Reading an antibody interface with a DUF433 protein

A glutamate sits in a tight turn between two strands, with helices alongside. This is our site on the target, a DUF433 domain-containing protein from an unclassified Acidobacteriota bacterium, and the binder is an antibody Fv. Every structure and binding change here comes from computation, not from observation.

The target: MSQATTTVPLSTDEAGVLRVAGTRVSLDSVIYAFLEGATPEEIAQAFPTLDLAAIYSVLGYYLQNRAEVEQYLEQRKVEREELRKEIESRFNPQGLRERLLARKNI

The starting design: VH: EVQLVQSGAEVKKPGESLRISCKGSGYGLTFLPIEWVRQMPGKGLEWMGDILLVNSATNYSPSFQGHVTISADKSISTAYLQWSSLKASDTAMYYCARIDGKSRTAFAYWGQGTLVTVSS VL: DIVMTQTPLSLPVTPGEPASISCKSSQSLFYSDYGKYALTWYLQKPGQSPQLLIYWASKRASGVPDRFSGSGSGTDFTLKISRVEAEDVGVYYCQNSRTHNRTFGQGTKLEIK

Predicted starting complex, target first:
């Protein structure tokens, strides 16, 4: 019996955003947490809807397919930046930076 | 530039099997699903389902679940729509389509269509 | 499933005159992640594949002339053409794009009188 390669646990939502293991957690969130130095175990604590096996599977896929995944993430970054600017034009943006820094430091 | 190229028209009899194809090219093909849309003669558009090429994950319209099979071959960037036993009511134009990151939820790219005619 | 209802189904228009097409959904099309309504308009010209016209209820796709505009919120949406031209002939479809089960309106056939 050959070692079966399981499919990476990804799906798209209606807007084409890659979500992990049937949850609403984006591929972006998992990969960026990893790149900021979080271990898979720390990522599981930050995203309790994900089990550890899904996190390792996604990170393994990323490490084997860096160029493809990073191209996807770069396009997503552009789209997210445009959405952020649109939201900030409708809402008070002053608290957002502070919330992000507080989560990173805490 | 052509993003989605579909297989040619088909003339079939009831009870026969059929697989039609949609070959994609361009950015994001692995990570953006290929969508299938039916248009019966003289009728409107109906979303049938989609497939994500990276892992063959599918979503089906409830109206088409169990009536067609959507599959893919990632190695050749191709999605398939398949019937195990065609009916006369399957006579229609079939389009593939794809979202992009700018429109997000909207079908920005469409194939040229595949006409399937099922008659006895 | 979200039912999409278009009116009118047939729309004869004199060239140079405005046109308006209504689309109503059975449920709100608000997509909270984006703060927008996921309502899409397509045009299918005679003998052609459908083409994207309007997305997020009001955004024009690339290359779409500014005589086309979309509006609406909640469950009620409108496509307007400020001055109909001969090239605008075809069938217009609205689409629920908020859910995986994307559903279309019946279509509105626009014809030149």
């Amino acid at each position: 019996m050959s070692q079966a390669t399981t499919t990476v646990p990804l799906s798209t939502d209606e807007a084409g955003v890659l979500r992990v293991a049937g949850t609403r957690v984006s591929l972006d969130s998992v990969i960026y947490a990893f790149l900021e130095g979080a271990t898979p175990e720390e990522i599981a604590q930050a995203f309790p809807t994900l089990d550890l096996a899904a996190i390792y599977s996604v990170l393994g896929y990323y490490l084997q397919n860096r160029a493809e995944v990073e191209q996807y993430l770069e396009q997503r970054k552009v789209e997210r930046e445009e959405l952020r600017k649109e939201i900030e034009s409708r809402f008070n943006p002053q608290g957002l930076r502070e919330r992000l820094l507080a989560r990173k430091n805490i | 530039e052509v993003q989605l190229v579909q297989s040619g028209a088909e003339v079939k009899k009831p009870g026969e099997s059929l697989r039609i194809s949609c070959k994609g090219s361009g950015y994001g093909l692995t990570f953006l699903p290929i969508e299938w849309v039916r248009q019966m003669p003289g009728k409107g558009l109906e979303w049938m389902g989609d497939i994500l090429l990276v892992n063959s994950a599918t979503n089906y319209s409830p109206s088409f679940q169990g009536h067609v099979t959507i599959s893919a071959d990632k190695s050749i960037s191709t999605a398939y729509l398949q019937w195990s036993s065609l009916k006369a009511s399957d006579t229609a134009m079939y389009y593939c389509a794809r979202i992009d990151g700018k429109s997000r939820t909207a079908f920005a790219y469409w194939g040229q269509g595949t006409l399937v005619t099922v008659s006895s | 499933d979200i039912v999409m209802t278009q009116t009118p189904l047939s729309l004869p228009v004199t060239p140079g005159e405005p046109a308006s097409i209504s689309c109503k959904s059975s449920q709100s099309l608000f997509y909270s992640d984006y703060g927008k309504y996921a309502l899409t308009w397509y045009l299918q010209k005679p003998g052609q594949s459908p083409q994207l016209l309007i997305y997020w209820a009001s955004k024009r796709a690339s290359g779409v002339p500014d005589r086309f505009s979309g509006s609406g919120s909640g469950t009620d949406f409108t496509l307007k053409i400020s001055r109909v031209e001969a090239e605008d002939v075809g069938v217009y479809y609205c689409q629920n794009s908020r859910t995986h089960n994307r559903t279309f309106g019946q279509g509105t056939k626009l014809e030149i009188k």

Numbering runs sequentially along each chain. Binder residues are marked heavy or light, and the rest belong to the target.

The glutamate is E14. At the start, light Y31 hydrogen-bonds to it and light R102 to its backbone. Heavy F31 nestles among L18, Y61, E68, V69 and Y72, while light D33 and light K36 pair with opposite charges. Each variant is built on the best design so far, the incumbent, and compared with it.

1. With heavy Y27V/T30S, does the binder hold the target more firmly? Prediction: no, about as firmly as before. In CDR-H1, heavy Y27 only grazes helix residues Q71 and Q75, and valine settles against Q71. Serine keeps the hydroxyl that bonds to E68 but loses threonine's close fit there. These small exchanges may cancel, and the incumbent stays.

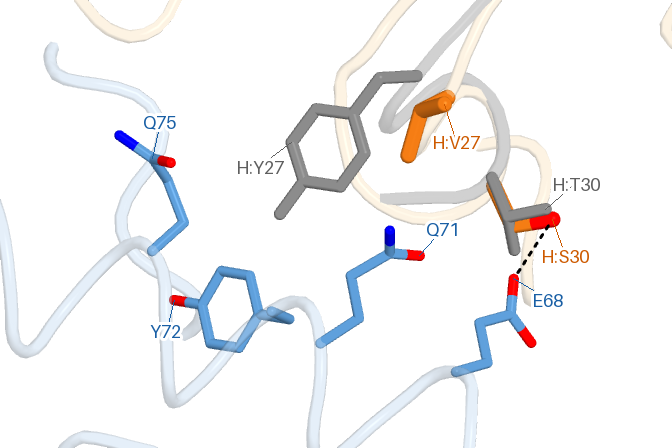
Heavy Y27V/T30S beside E68, Q71, Y72 and Q75, with old side chains gray, new ones orange and target residues blue. Dashes in these pictures mark polar contacts in a single prediction; the description keeps to bonds found in a majority of the models.

2. Is heavy Y27K/L52F an upgrade or a downgrade for binding? Prediction: a large downgrade. Heavy L52, in CDR-H2, lies against the strand residues S11, T12 and L18. A rigid ring may not fit there, but the variant has no reliable modelled placement, so we cannot separate that from the effect of the lysine.

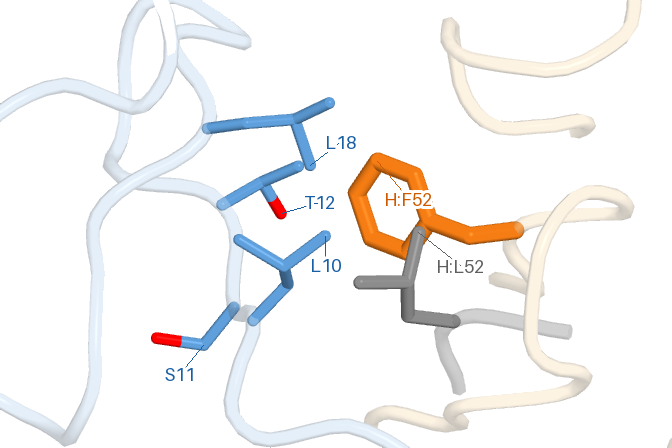
Heavy L52F beside L10, S11, T12 and L18.

3. Give me a call on light Y31E/G35E: keep, cut or indifferent? Prediction: cut; binding worsens greatly. In CDR-L1, light Y31 bonds to E14 and covers A15, while the backbone of light G35 bonds to R90. The new complex is too uncertain to read. An acid facing E14 is a plausible culprit, though both changes remain suspects.

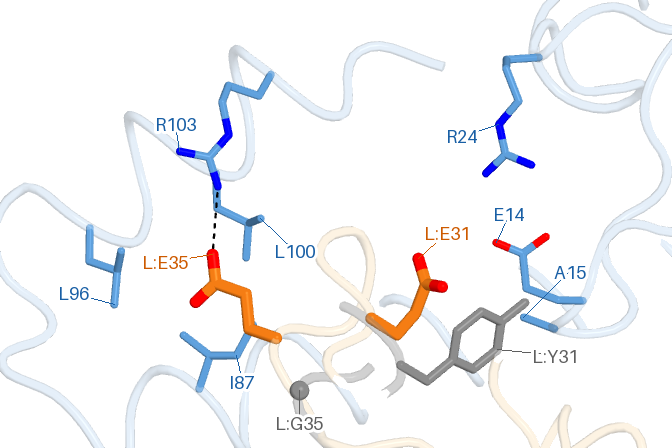
Light Y31E/G35E with E14, A15, R24 and I87 among the surrounding target residues.

4. Do heavy V54L and light Y34F tighten the grip? Prediction: no, it stays about the same. The longer leucine in CDR-H2 keeps Y61 and also reaches V8 and L10. Phenylalanine meets A15 and L83 just as tyrosine does, suggesting that the hydroxyl matters little. The extra contact brings no clear gain, so neither change is kept.

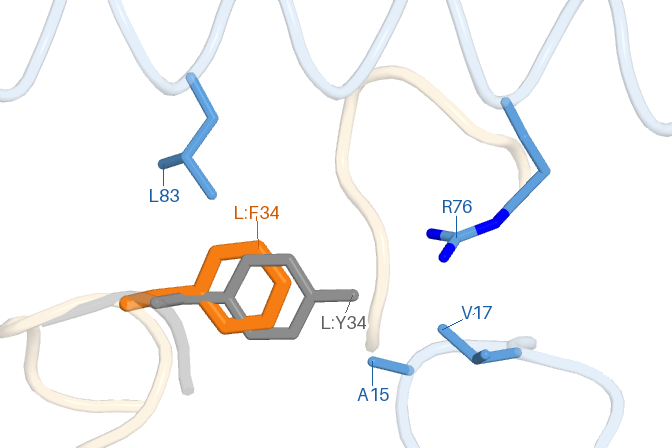
Light Y34F beside A15, V17, R76 and L83.

5. Upgrade or downgrade: heavy A57V with light Y31D? Prediction: a steep downgrade. Heavy A57, in CDR-H2, only brushes L10. Aspartate removes the light Y31 ring and would put negative charge near E14. With no trustworthy structure, that explanation is an inference, and crowding by the valine remains possible.

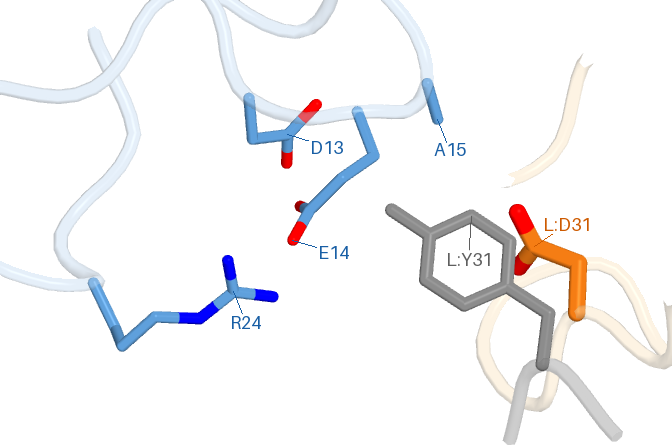
Light Y31D beside D13, E14, A15 and R24.

6. What is your call on heavy I99L with light Y31W? Prediction: cut; binding is far weaker. Heavy I99, in CDR-H3, skims E14, A15 and G16. Tryptophan keeps an aromatic ring at light 31, but is bulkier and lacks the hydroxyl. Again no dependable pose emerges. Since tryptophan is uncharged, repulsion cannot explain every loss involving this position; tyrosine's particular shape and hydrogen bond may matter.

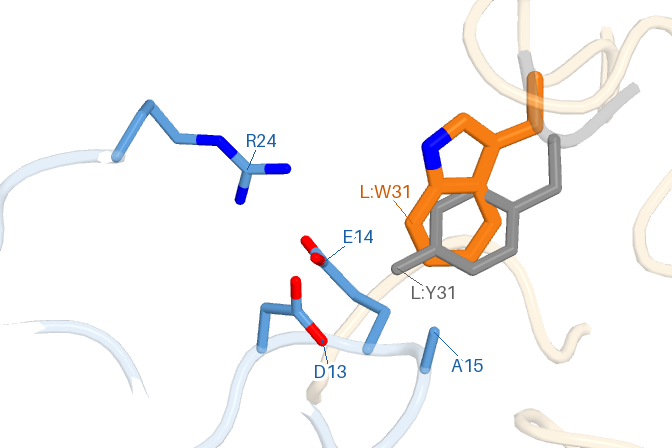
Light Y31W beside D13, E14, A15 and R24.

7. Does the binder hold on more firmly with heavy G28L and light K36R? Prediction: yes, much more firmly. Glycine in CDR-H1 makes no lasting contact, whereas leucine lies across Q71, Y72 and Q75 on the helix. Arginine preserves lysine's salt bridge to E86. Elsewhere, heavy Y27 bonds to Q75 and light R98 pairs with E14. Covering bare helix is an appealing explanation, but neither change is tested alone. This becomes the incumbent.

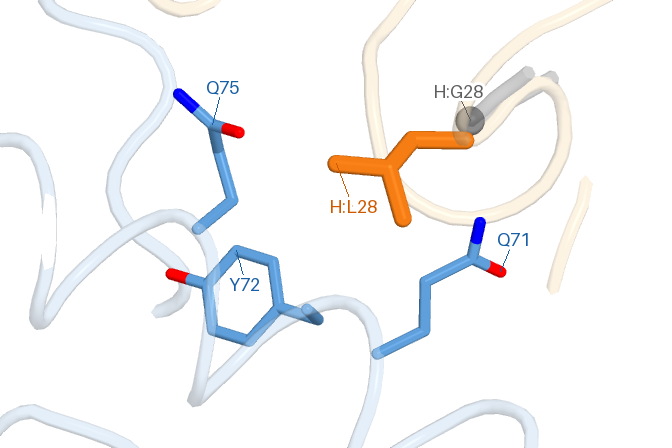
Heavy G28L beside Q71, Y72 and Q75.

8. Is light G35E/H100R an upgrade or a downgrade? Prediction: an upgrade. Light G35 now hardly reaches R90, but glutamate forms a salt bridge and a backbone hydrogen bond with it and leans on I87. In CDR-L3, arginine trades histidine's contact with D13 and E14 for a bond to the T12 backbone. Both changes carry forward. Light G35E is evidently tolerable here, which turns suspicion in variant 3 toward light Y31E.

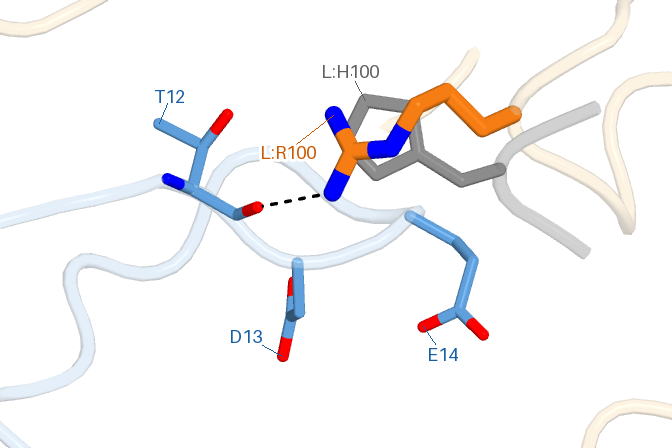
Light H100R beside T12, D13 and E14.

9. Keep, cut or indifferent on heavy L32Y/V54L? Prediction: keep; binding improves. Heavy L32, in CDR-H1, scarcely meets G16, while tyrosine reaches the helix and hydrogen-bonds to Q75. Leucine at heavy 54 shifts contact from V8 to L10 and retains Y61. That change was part of a flat result in variant 4, hinting that tyrosine contributes, though the background differs. Both join the incumbent.

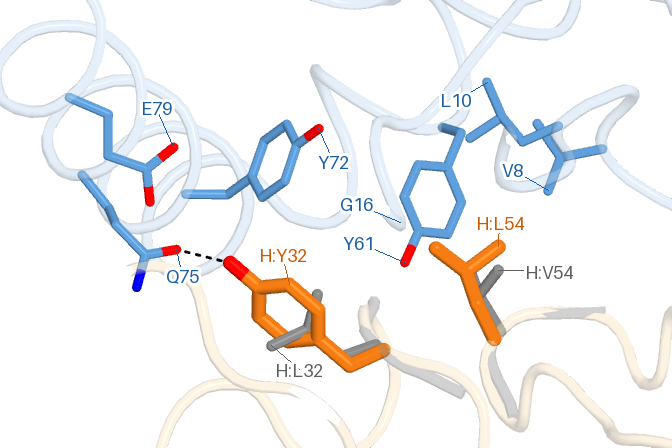
Heavy L32Y/V54L with V8, L10, G16, Y61 and Q75 among the nearby target residues.

10. Is the hold firmer with heavy L28Y and light Y31E? Prediction: no, far less firm. Tyrosine at heavy 28 keeps Q71 but exchanges Y72 for Q75, and heavy Y27 comes away from the helix. Glutamate at light 31 gives up the hydrogen bond and the cover over E14 and A15, leaving acid facing acid. Either change could be costly, but this fits the earlier losses involving light Y31.

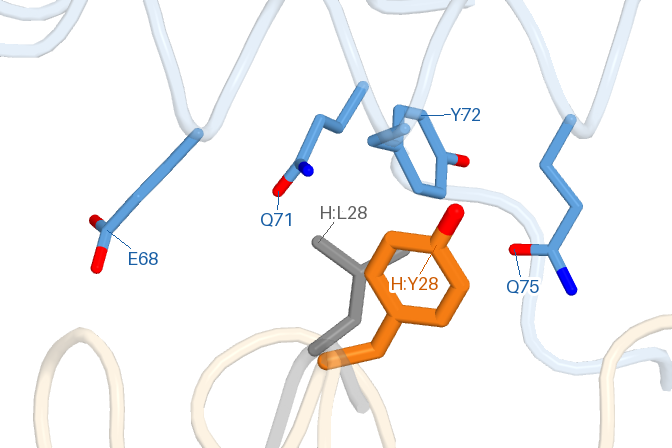
Heavy L28Y beside E68, Q71, Y72 and Q75.

11. Where does heavy Y27N/Y32R land, upgrade or downgrade? Prediction: a downgrade. Asparagine bonds to Q71 but gives up the ring's contact with Q71 and Q75. Arginine swaps the Q75 hydrogen bond for a salt bridge to E79, while heavy R104 loses its own bridge to E79. The new charge pair may simply displace an existing one.

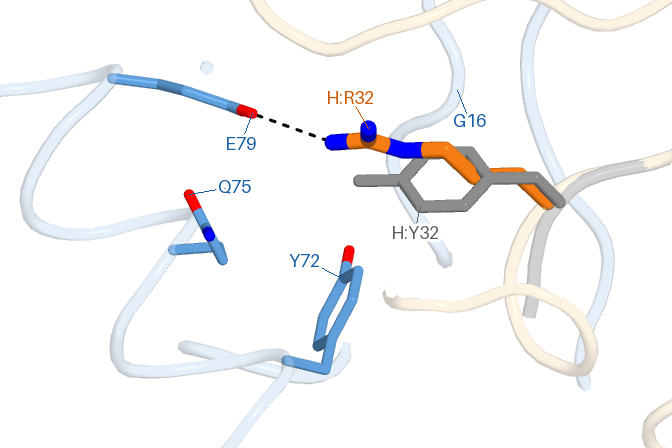
Heavy Y32R beside G16, Y72, Q75 and E79.

12. Your call on heavy F31Y with light D33W? Prediction: indifferent; binding is flat. Tyrosine keeps phenylalanine's contacts in the largely hydrophobic pocket and adds a hydrogen bond to Y61. Tryptophan abandons the salt bridge to R24 and only brushes L83. A gain may offset a loss, or both may be minor. The incumbent stands.

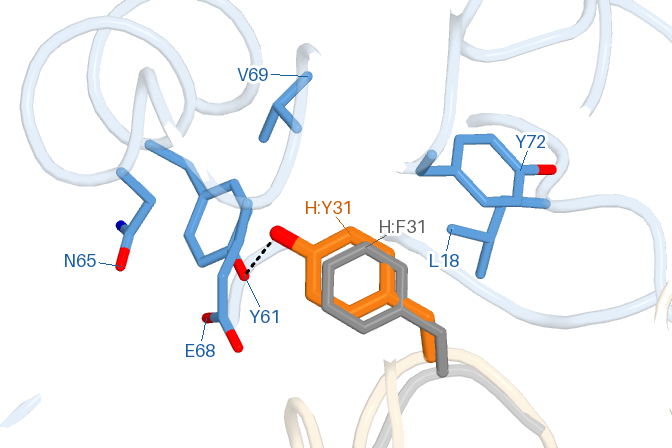
Heavy F31Y beside L18, Y61, E68, V69 and Y72.

13. Would heavy N55Y and light Y34R strengthen the hold? Prediction: no, they weaken it sharply. Heavy N55, in CDR-H2, hydrogen-bonds to the backbone of V8 and L10. Tyrosine spreads along T7 to L10 but makes neither bond. Arginine at light 34 leaves A15 to pair with E79. More touching surface and a new salt bridge apparently cannot replace what is lost.

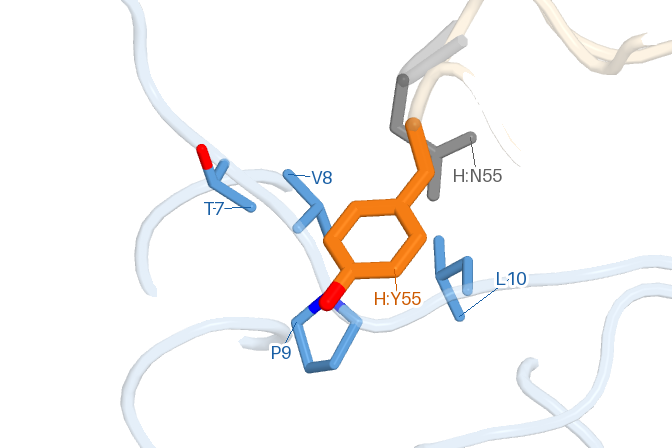
Heavy N55Y beside T7, V8, P9 and L10.

14. Is light R36Y/S97L an upgrade or a downgrade? Prediction: neither; a sideways move. Tyrosine drops the salt bridge to E86 and makes only glancing contacts. In CDR-L3, leucine stays as marginal to E14 as serine. Meanwhile heavy Y32 moves its hydrogen bond from Q75 to E79. The light R36 bridge looks dispensable, perhaps because light K59 also pairs with E86 in the incumbent, which we retain.

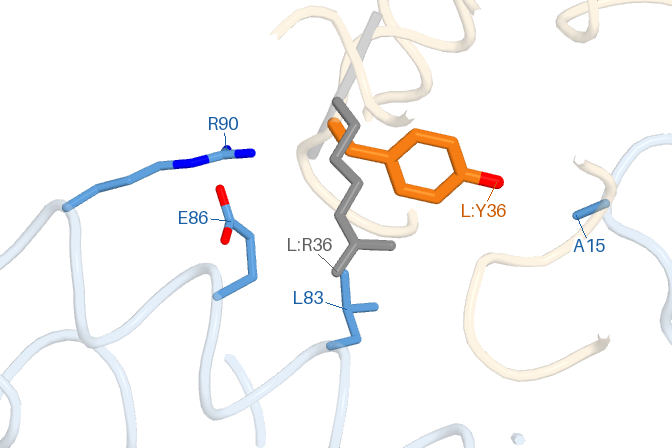
Light R36Y beside A15, L83, E86 and R90.

15. Keep, cut or indifferent on light Y34N/R102K? Prediction: cut; binding worsens. Asparagine touches L83 in place of A15, while lysine in CDR-L3 preserves the bond to the E14 backbone. Nearby, light Y31 loses its bond to E14, and heavy R104 its bond to A15. Removing the ring may loosen the hold on the turn, though lysine could share the blame.

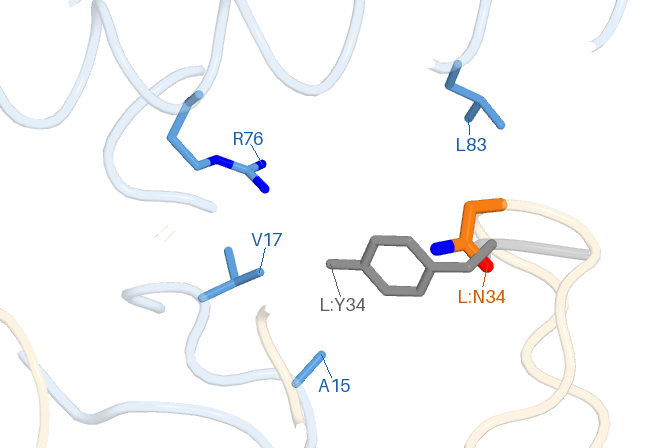
Light Y34N beside A15, V17, R76 and L83.

16. Does the binder grip harder with heavy L54N and light R98A? Prediction: no, much less firmly. Polar asparagine withdraws from L10 and Y61, where leucine fits closely. Alanine removes the CDR-L3 salt bridge to E14. A hydrophobic contact and a charge pair disappear together, so we cannot apportion the loss.

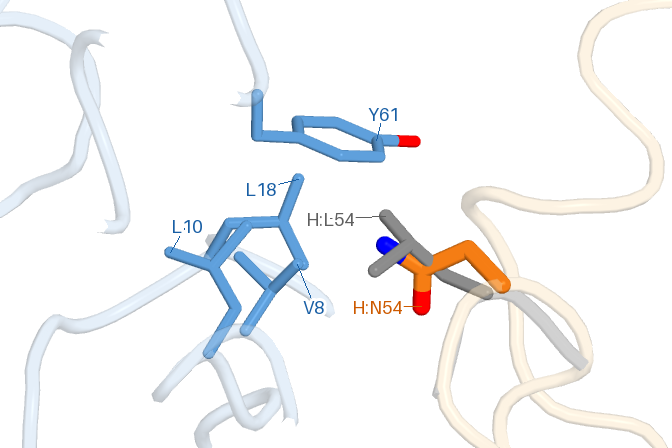
Heavy L54N beside V8, L10, L18 and Y61.

17. Upgrade or downgrade: heavy L54Q/R104Y? Prediction: a large downgrade. Heavy R104, in CDR-H3, bonds to the A15 and G16 backbone, lies against V17 and pairs with E79, despite the nearby positive R76. Tyrosine could hardly do all that, and glutamine puts a polar group against L10 and Y61. No credible pose results, so both explanations remain inferences.

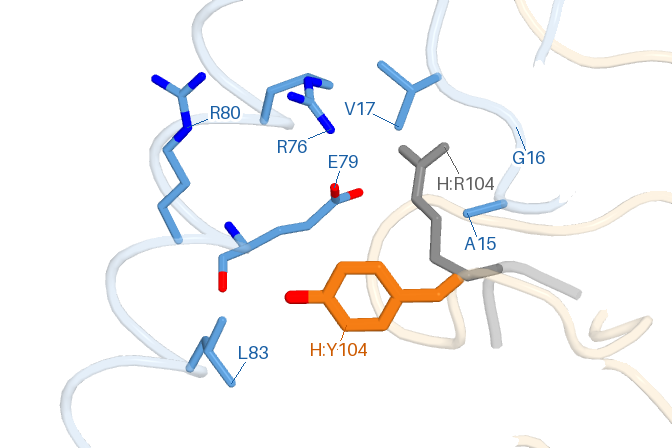
Heavy R104Y beside A15, G16, V17, R76 and E79.

The overall best is variant 9, carrying heavy G28L/L32Y/V54L and light G35E/K36R/H100R. It is predicted to bind far better than the start, with a confidently modelled interface.

Its sequence: VH: EVQLVQSGAEVKKPGESLRISCKGSGYLLTFYPIEWVRQMPGKGLEWMGDILLLNSATNYSPSFQGHVTISADKSISTAYLQWSSLKASDTAMYYCARIDGKSRTAFAYWGQGTLVTVSS VL: DIVMTQTPLSLPVTPGEPASISCKSSQSLFYSDYERYALTWYLQKPGQSPQLLIYWASKRASGVPDRFSGSGSGTDFTLKISRVEAEDVGVYYCQNSRTRNRTFGQGTKLEIK

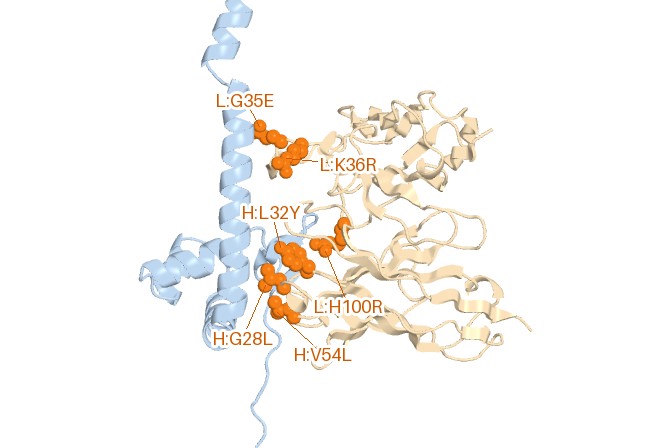
The final complex, with the target pale blue, the binder pale orange and side chains that differ from the start as orange spheres.

So what does this target want? Bearing in mind that the changes come in pairs, the predictions favor surrounding the E14 turn with tyrosine at light 31, a ring at light 34, and arginines at light 98, 100 and 102 that meet the acid or the nearby backbone. Heavy R104 links that turn to E79.

Along the helices, they favor tyrosine at heavy 27 and 32, leucine at heavy 28, a hydroxyl at heavy 30, phenylalanine or tyrosine at heavy 31, and glutamate at light 35 facing R90. Near the first strand, they favor aliphatic side chains at heavy 52 and 54, and asparagine at heavy 55 to bond with the backbone. The salt bridges from light 33 and 36 appear more negotiable.

They argue against replacing light Y31, placing polar side chains at heavy 54, trading backbone hydrogen bonds for bulk, and adding arginines that compete for E79.